The target is the CRISPR-associated endoribonuclease Cas2 from Acidianus.

Target sequence: MIYVVVYDITDNLVRGRVADFLRSKGLKRIQYSVFSGELSSSQLKDVESGLWMITRRKKKLDLGERLSILIFPLTNNQFDQRIFIGLGKENGGEGEEILW

Starting minibinder: SKEKYFNMLQYVAIIVIDLMEYKKEVDSQEIKDQIEEVGDAGKRYMFALAAVIKDPSKVKEAEKAEKEFEKEMSKLEKAIKSN

The two are predicted to dock like this:
Amino acid sequence: MIYVVVYDITDNLVRGRVADFLRSKGLKRIQYSVFSGELSSSQLKDVESGLWMITRRKKKLDLGERLSILIFPLTNNQFDQRIFIGLGKENGGEGEEILW
Amino acid sequence: SKEKYFNMLQYVAIIVIDLMEYKKEVDSQEIKDQIEEVGDAGKRYMFALAAVIKDPSKVKEAEKAEKEFEKEMSKLEKAIKSN
Repeated sequence: MIYVVVYDITDNLVRGRVADFLRSKGLKRIQYSVFSGELSSSQLKDVESGLWMITRRKKKLDLGERLSILIFPLTNNQFDQRIFIGLGKENGGEGEEILW
Repeated sequence: SKEKYFNMLQYVAIIVIDLMEYKKEVDSQEIKDQIEEVGDAGKRYMFALAAVIKDPSKVKEAEKAEKEFEKEMSKLEKAIKSN
């Protein structure tokens, strides 16, 4: 299935690690902070796990810092395959799927 | 309701991907630069749509991002017609 990964990451080190990781998983950069490519179910789990590992190192956000990653499929309008990763002190709100 | 925002999220992503493929075929720097502006606005729109899916109170932000994306798309159409 084709997936899109979009991120908004202020920290240059974290942003570089995310880009390098996504490229290492065979995703192509489409635009600044936008990657896409075909992933199997097991490859998607690897991407999710790796992105979580990279982003969890950023324990605290300064004022105005952002750390958000959005993953979603393109070939189906299925809501059960959406994944959103973000950091904040309190993550309230409702979505169909949030990975943290 | 959330389904329509998700369908729009996918649609915007497809547009951006198709435009980045089109950019490879373009000689005009003006058109290439405008494709990149559409891509940047598309990224902001995708995040705004995801925010509405998570929190319906974010609809106004998504509407703003939609207008910005449509504006950049209109500029692209004009740039293509001028070249």

Every structure and every verdict on binding here comes from computation, not from experiment.

## Mutant 1: F6Y and I14L

Problem: The parent is the best design so far, at first the starting binder. In its first helix, Phe6 packs against the target's Phe72 and Pro73, while Ile14 grazes Leu74. What do F6Y and I14L do?

Solution: The mutant is predicted to bind worse, so the parent stays. Leu14 packs against Leu74, but Tyr6 trades its old partners for Phe79 and Ile83. The added hydroxyl may suit the original nonpolar spot poorly, though either substitution could be responsible.

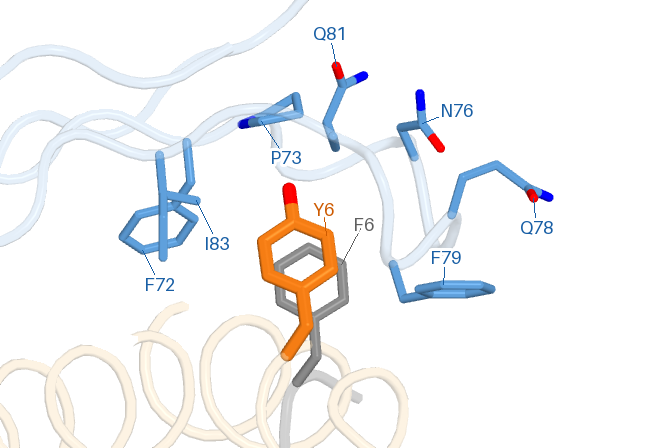
F6Y, with the old side chain in gray, the new one in orange, and target residues including Phe72, Pro73, Phe79 and Ile83 in blue. Here and below, any dashes link polar atoms that lie close in one sampled model; the description keeps to bonds found in a majority of the models.

## Mutant 2: E3I and K54L

Problem: Binder Glu3 rests on the target's Phe79, and Lys54, in the second helix, on its Ile98. What happens when E3I and K54L make both hydrophobic?

Solution: Predicted binding is about the same, and neither is kept. Ile3 finds no steady partner, and Leu54 moves to the target's Leu99. Extra hydrophobicity seems to buy little when it only exchanges or loses contacts.

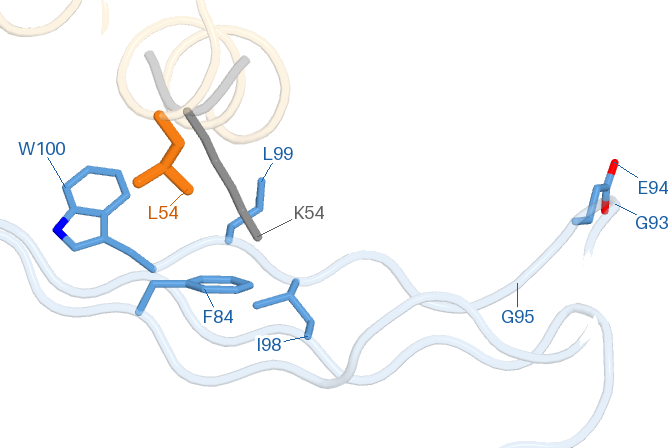
K54L near the target's Ile98, Leu99 and Trp100.

## Mutant 3: E3A and L9F

Problem: Binder Glu3 lies against the target's Phe79, and Leu9 against its Phe72. How does the pair E3A and L9F fare?

Solution: It is predicted to bind far worse and is dropped. The mutant cannot be placed reliably on the target, so contacts offer no explanation. Since Glu3 was just replaced with little net effect, the rigid ring at position 9 is the likelier suspect.

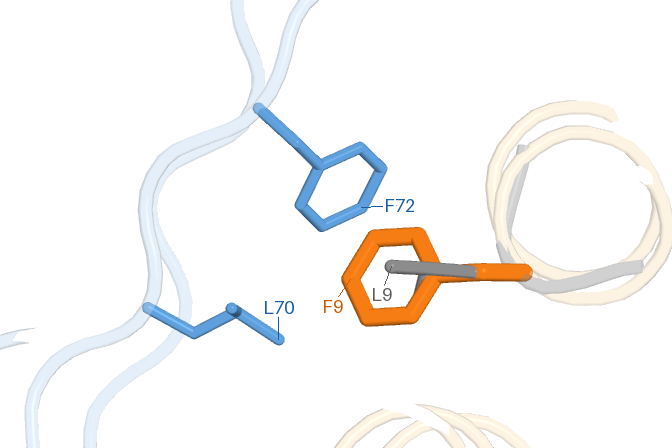
L9F, laid onto the parent's pose, beside the target's Leu70 and Phe72.

## Mutant 4: Q10M and I14V

Problem: Binder Gln10 hydrogen-bonds to the backbone of the target's Pro73, and Ile14 brushes Leu74. What follows from Q10M with I14V?

Solution: The parent stands, because the mutant is predicted to bind worse. Its position on the target is uncertain. Methionine cannot reproduce the amide's hydrogen bond, a plausible cost, though the shorter Val14 may also contribute.

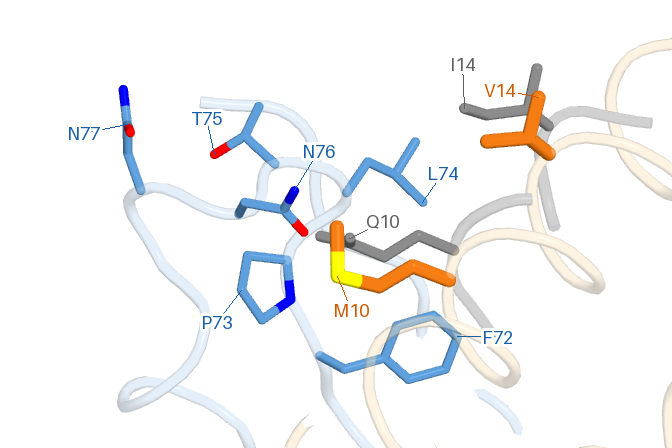
Q10M and I14V near the target's Phe72, Pro73, Leu74 and Thr75.

## Mutant 5: I17H and K43N

Problem: Binder Ile17 packs on the target's Ile30. Lys43, in the second helix, lies along the target's Val6 and hydrogen-bonds to the Tyr7 backbone. What should we expect of I17H and K43N?

Solution: This mutant is predicted to bind far worse and is set aside. No trustworthy pose emerges. Both substitutions put polar groups where hydrocarbon met a hydrophobic strand residue, so either may be costly.

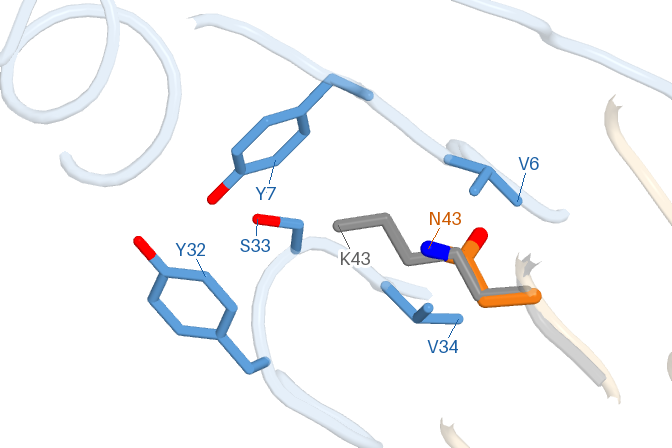
K43N, laid onto the parent's pose, near the target's Val6, Tyr7 and Val34.

## Mutant 6: F47M and I53V

Problem: In the binder's second helix, Phe47 covers the target's Val6, Tyr7, Asp8, Ser68 and Leu70, while Ile53 has no steady partner. What comes of F47M with I53V?

Solution: Predicted binding hardly changes, and the parent remains. Met47 retains Val6, Ser68 and Leu70, Val53 reaches the target's Arg82, and binder Lys43 picks up Val34. Methionine may cover enough of this patch, or the gains may offset the lost ring.

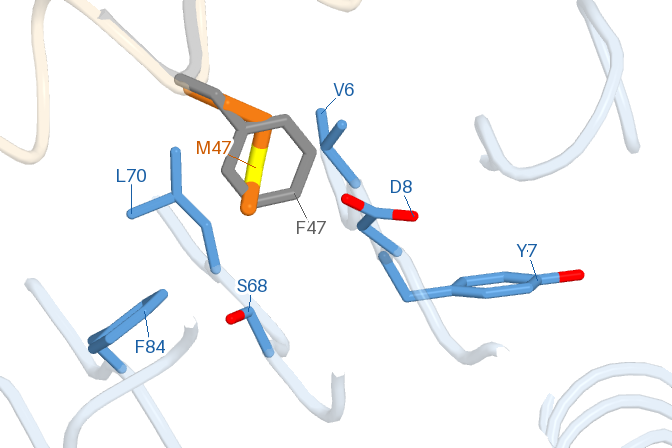
F47M over the target's Val6, Tyr7, Asp8, Ser68 and Leu70.

## Mutant 7: N7D and E36N

Problem: Binder Asn7 makes no lasting target contact, and Glu36 only skims the target's Gln31. Does moving a negative charge, through N7D and E36N, matter?

Solution: The mutant is predicted to bind about as well as the parent and is not adopted. Asp7 just reaches the target's Asn76, and Asn36 still skims Gln31. Both are probably too peripheral to count for much.

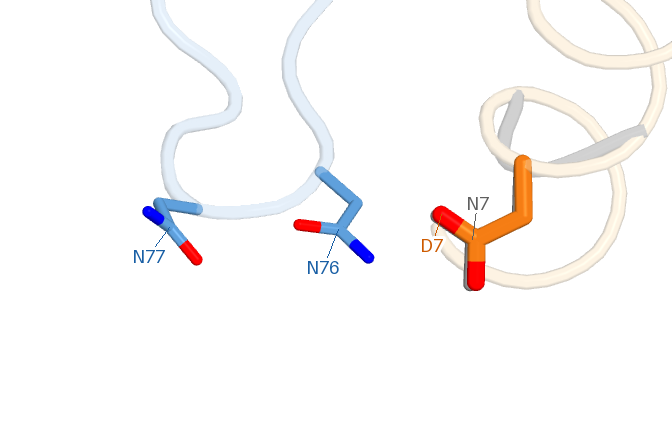
N7D near the target's Asn76 and Asn77.

## Mutant 8: E3R and M20F

Problem: Toward opposite ends of the binder's first helix, Glu3 touches the target's Phe79, and Met20 its Ile30 and Gln31. What is the effect of E3R and M20F?

Solution: The mutant is predicted to bind better and becomes the parent. Phe20 keeps both of methionine's partners, Arg3 lightly touches Asn76 and Phe79, and binder Lys43 gains a hydrogen bond to the target's Ser33. The charge reversal, the ring or a small adjustment of the helices could be responsible.

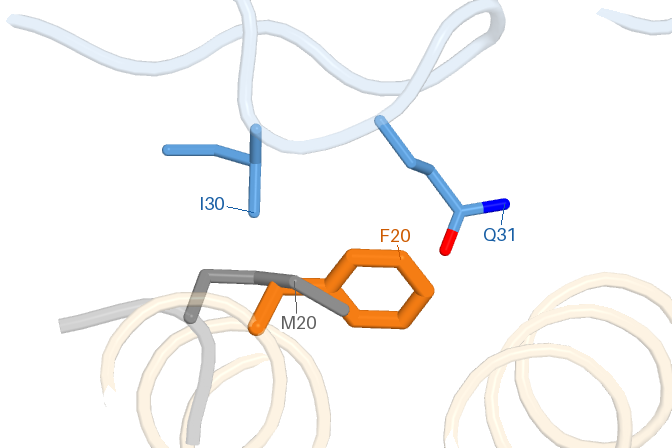
M20F beside the target's Ile30 and Gln31.

## Mutant 9: R3K and F20V

Problem: Binder Arg3 now grazes the target's Asn76 and Phe79, and Phe20 packs on Ile30 and Gln31. How do R3K and F20V compare?

Solution: They are predicted to bind worse, so the parent holds. Lys3 only brushes Phe79, and Val20 keeps just Ile30. Binder Phe6 gains the target's Arg82, but Lys43 loses its bond to Ser33. Valine's branching near the backbone suits helices poorly and may contribute.

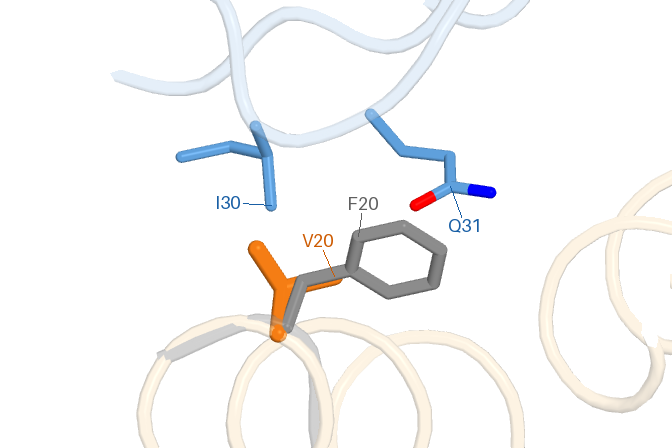
F20V beside the target's Ile30 and Gln31.

## Mutant 10: R3M and F20S

Problem: Again binder Arg3 lies loosely by the target's Asn76 and Phe79, with Phe20 against Ile30 and Gln31. What about R3M and F20S?

Solution: Predicted binding is roughly level, and the parent is unchanged. Met3 packs on Phe79, while Ser20 touches only Ile30. The bond from binder Lys43 to Ser33 disappears here too, so neither its loss nor a smaller residue 20 readily explains the previous result, unless Met3 compensates.

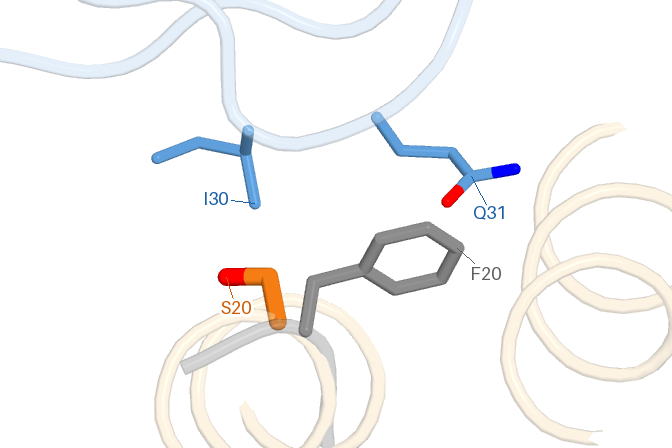
F20S next to the target's Ile30 and Gln31.

## Mutant 11: V16L and F20S

Problem: Binder Val16 barely reaches the target's Ile30 and Gln31, on which Phe20 packs from a turn away. What happens with V16L and F20S?

Solution: This pair is predicted to bind better, and both substitutions enter the parent. Leu16 packs on Gln31 and hydrogen-bonds to it through the binder backbone, while Ser20 keeps Ile30. Binder Ala13 gains the target's Val4, and Lys43 loses Ser33. Leucine's longer reach and liking for helices may explain the gain, though it is not tested alone.

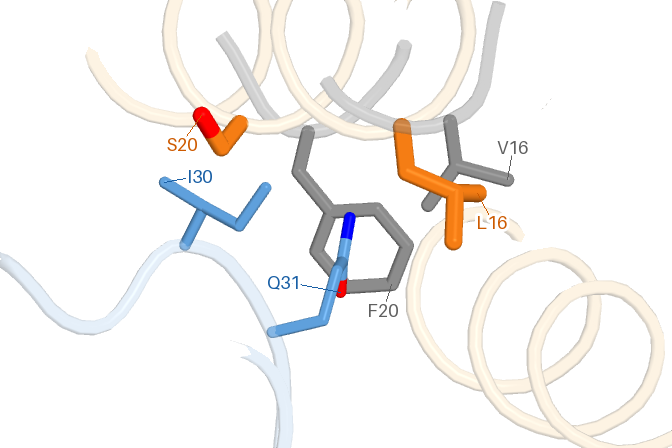
V16L and F20S beside the target's Ile30 and Gln31.

## Mutant 12: Q10F and K54W

Problem: In this parent, Gln10 hydrogen-bonds to the backbone of the target's Pro73 and Thr75 and packs on Leu74. Binder Lys54 rests on Ile98. What do the aromatic substitutions Q10F and K54W bring?

Solution: The mutant is predicted to bind far worse and is discarded. Phe10 touches Phe72, Leu74, Thr75 and Phe79, and Trp54 adds the target's Trp100. However, binder Phe6 loses Pro73 and Trp100, and Ala13 loses Val4. The added packing apparently cannot repay these losses and the missing hydrogen bonds.

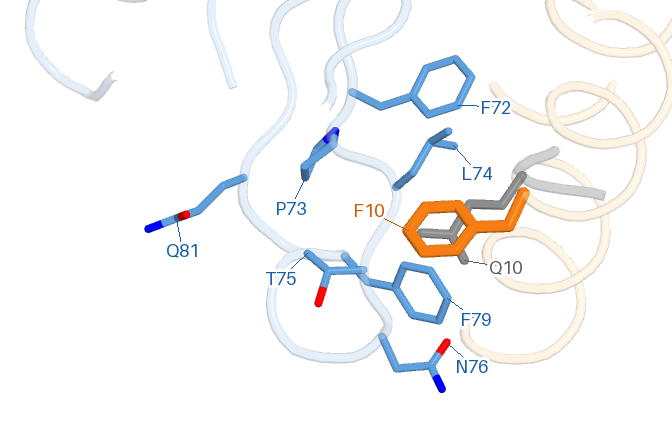
Q10F among the target's Phe72, Pro73, Leu74, Thr75 and Phe79.

## Mutant 13: L9F and I35N

Problem: Binder Leu9 packs against the target's Phe72, and Ile35 scarcely touches Gln31. Where do L9F and I35N lead?

Solution: They are predicted to bind far worse, and neither is retained. Phe9 reaches Leu70 as well as Phe72, and Asn35 stays marginal. The binder shifts, separating its Phe6, Ala13 and Lys54 from the target's Trp100, Val4 and Ile98, respectively. The ring may act as a wedge, though Asn35 could also destabilize the second helix.

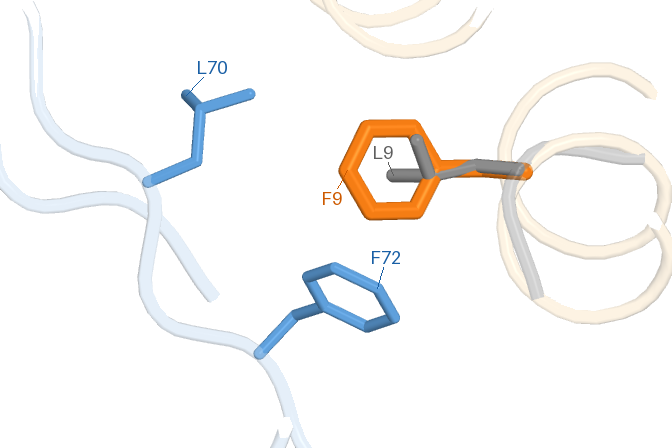
L9F near the target's Leu70 and Phe72, with the parent laid onto the mutant's pose.

## Mutant 14: Q10M and G39Q

Problem: Binder Gln10 bonds to the target's backbone at Pro73 and Thr75, while Gly39 makes only glancing contact with Gln31. How do Q10M and G39Q turn out?

Solution: The mutant is predicted to bind far worse, leaving the parent in place. Met10 packs on Leu74 and Thr75 without hydrogen bonds. Binder Gln39 packs on Gln31 and bonds to it through its own backbone, and Ser20 bonds to the Ile30 backbone, but Ala13 loses Val4 and Ile53 loses Trp100. New hydrogen bonds elsewhere seem not to replace those of Gln10.

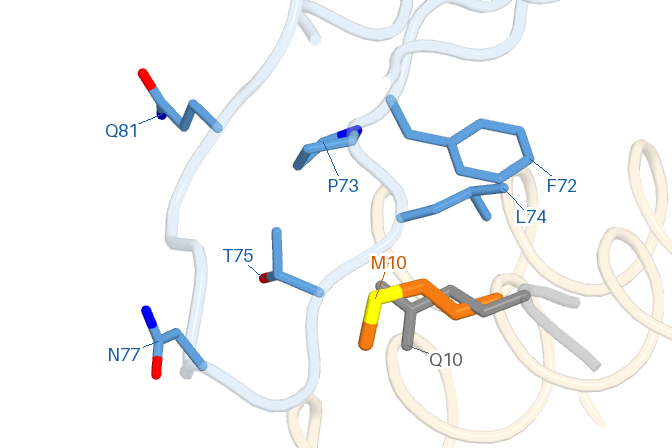
Q10M near the target's Pro73, Leu74 and Thr75.

## Mutant 15: Q10L and S20L

Problem: Binder Gln10 engages the target from Pro73 to Thr75, and Ser20 touches Ile30. What if Q10L and S20L put leucine at both?

Solution: The result is predicted to bind far worse and is rejected, with no dependable pose to inspect. Position 20 has accepted both large and small side chains, whereas every mutant lacking Gln10 has done poorly. The missing amide is therefore the likelier cause.

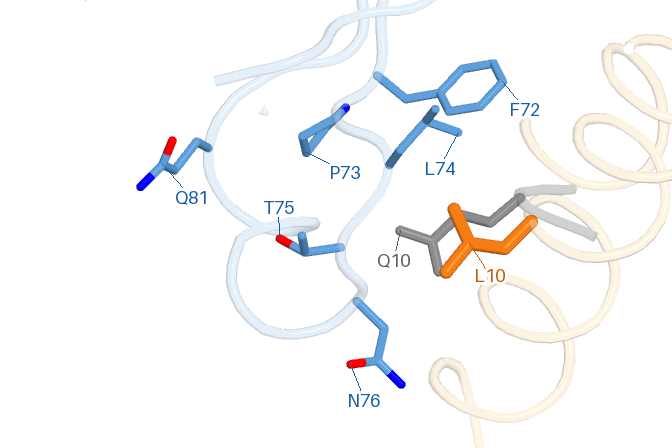
Q10L near the target's Phe72, Pro73, Leu74 and Thr75.

## Mutant 16: L9M and K43V

Problem: Binder Leu9 sits on the target's Phe72. Lys43 packs on Val6 and Asp8 and hydrogen-bonds to the Tyr7 backbone. What results from L9M with K43V?

Solution: The mutant is predicted to bind better and takes over as parent. Met9 keeps Phe72, and Val43 touches only Val6. Binder Gln10 gains Phe72, and Asp40 recovers a hydrogen bond to Gln31 present in the starting design. Flexible methionine may let the helix settle, and valine may spare the cost of burying a charge, but their shares cannot be separated.

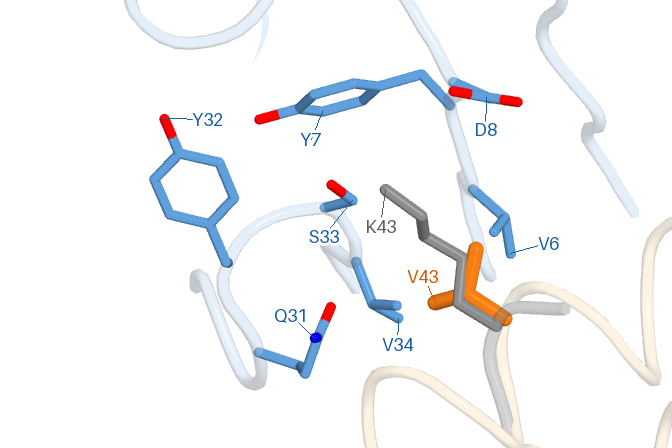
K43V near the target's Val6, Tyr7, Asp8 and Val34.

## Mutant 17: K2A and K54R

Problem: Binder Lys2 leans on the target's Phe79, and Lys54 now only brushes Asn91 and Glu96. What do K2A and K54R change?

Solution: The mutant is predicted to bind much like the parent, which stays. Ala2 has only faint contact with Phe79, while Arg54 packs on Phe84 and Ile98. These changes at the rim may be minor, or they may cancel.

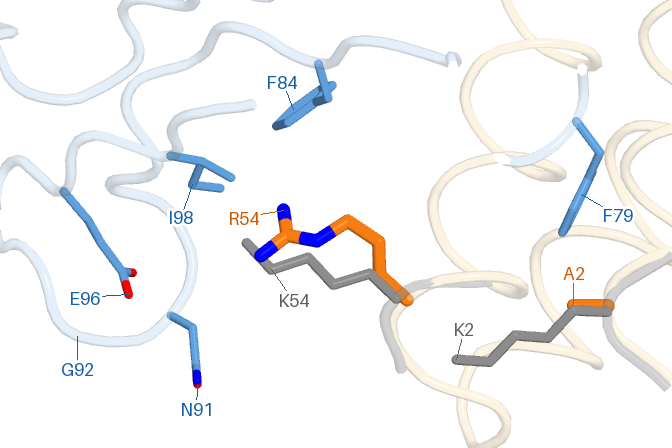
K2A and K54R with the target's Phe79, Phe84, Glu96 and Ile98.

## Mutant 18: M9F and K54R

Problem: Binder Met9 packs on the target's Phe72, and Lys54 hovers by Asn91 and Glu96. How does K54R fare alongside M9F?

Solution: This combination is predicted to bind worse and is not kept. Phe9 spans Leu70 and Phe72, and Arg54 meets Leu87. Binder Gln10, Ile14 and Ala50 lose their packing on Phe72, Leu74 and Leu70, respectively. As K54R made little difference alongside K2A, the ring probably crowds out its neighbors.

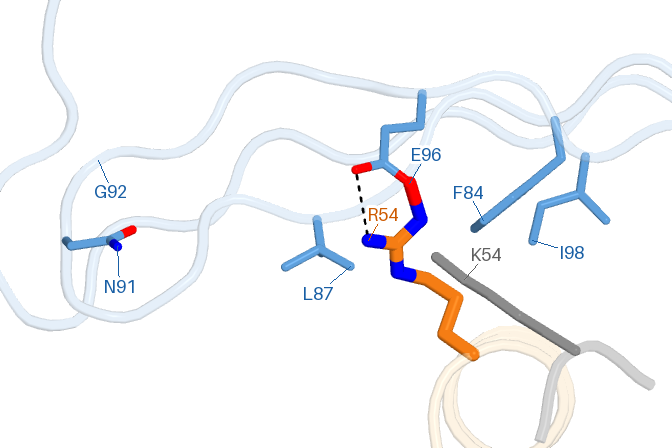
K54R near the target's Phe84, Leu87, Asn91 and Glu96.

## Mutant 19: L16M and M46I

Problem: In this parent, Leu16 lightly touches the target's Ile30 and Val34, and Met46 packs on Val6 and Phe72. What is the outcome of L16M and M46I?

Solution: Predicted binding is essentially unchanged, and the parent is retained. Met16 packs on Gln31, and Ile46 keeps both partners. These sites appear to tolerate hydrophobic residues of similar size.

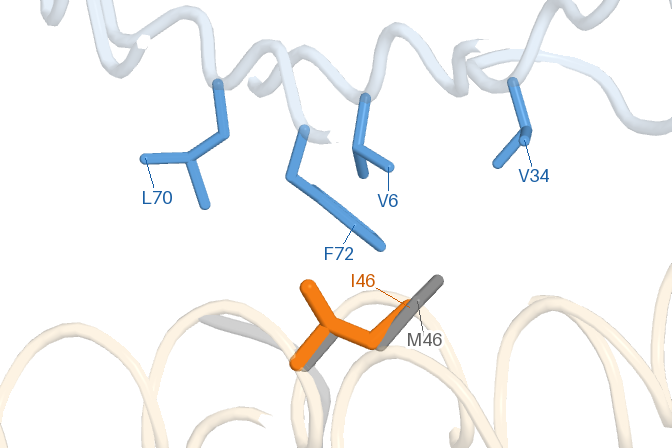
M46I near the target's Val6, Val34, Leu70 and Phe72.

## What the predictions favor

The best design is mutant 16, which carries E3R, L9M, V16L, M20S and K43V relative to the start and is predicted to bind far better, with a confidently modelled interface.

Final sequence: SKRKYFNMMQYVAIILIDLSEYKKEVDSQEIKDQIEEVGDAGVRYMFALAAVIKDPSKVKEAEKAEKEFEKEMSKLEKAIKSN

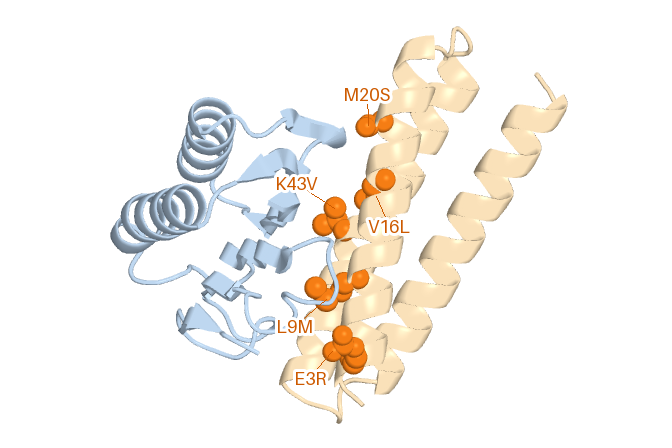
The final complex, with the target in pale blue, the binder in pale orange and the side chains that differ from the start as orange spheres.

The predictions favor two helices laying nonpolar side chains across the target's strands. On the first, Phe6, Met9 and Ala13 surround the target's Phe72, Ile14 meets Leu74, and Ile17 meets Ile30. On the second, Val43, Met46, Phe47 and Ala50 cover the patch around Val6 and Leu70. Positions 16 and 46 accept medium-sized hydrophobic residues, position 47 accepts phenylalanine or methionine, and a small serine suffices at 20.

Among polar contacts, the clearest preference is for binder Gln10, whose amide bonds to the target's backbone at Pro73. Binder Asp40 also bonds to Gln31, and Glu21 forms a salt bridge with Lys28, though neither is varied here. Binder positions 2, 3, 7, 36 and 54 appear more forgiving.

The predictions argue against a hydrophobic residue at binder position 10 and against phenylalanine at 9, where leucine or methionine fits. More tentatively, they disfavor tyrosine at 6 and the pairing of histidine at 17 with asparagine at 43. Because all substitutions come in pairs, these preferences are inferences, but added bulk repeatedly goes with worse predicted binding when neighboring residues lose their contacts.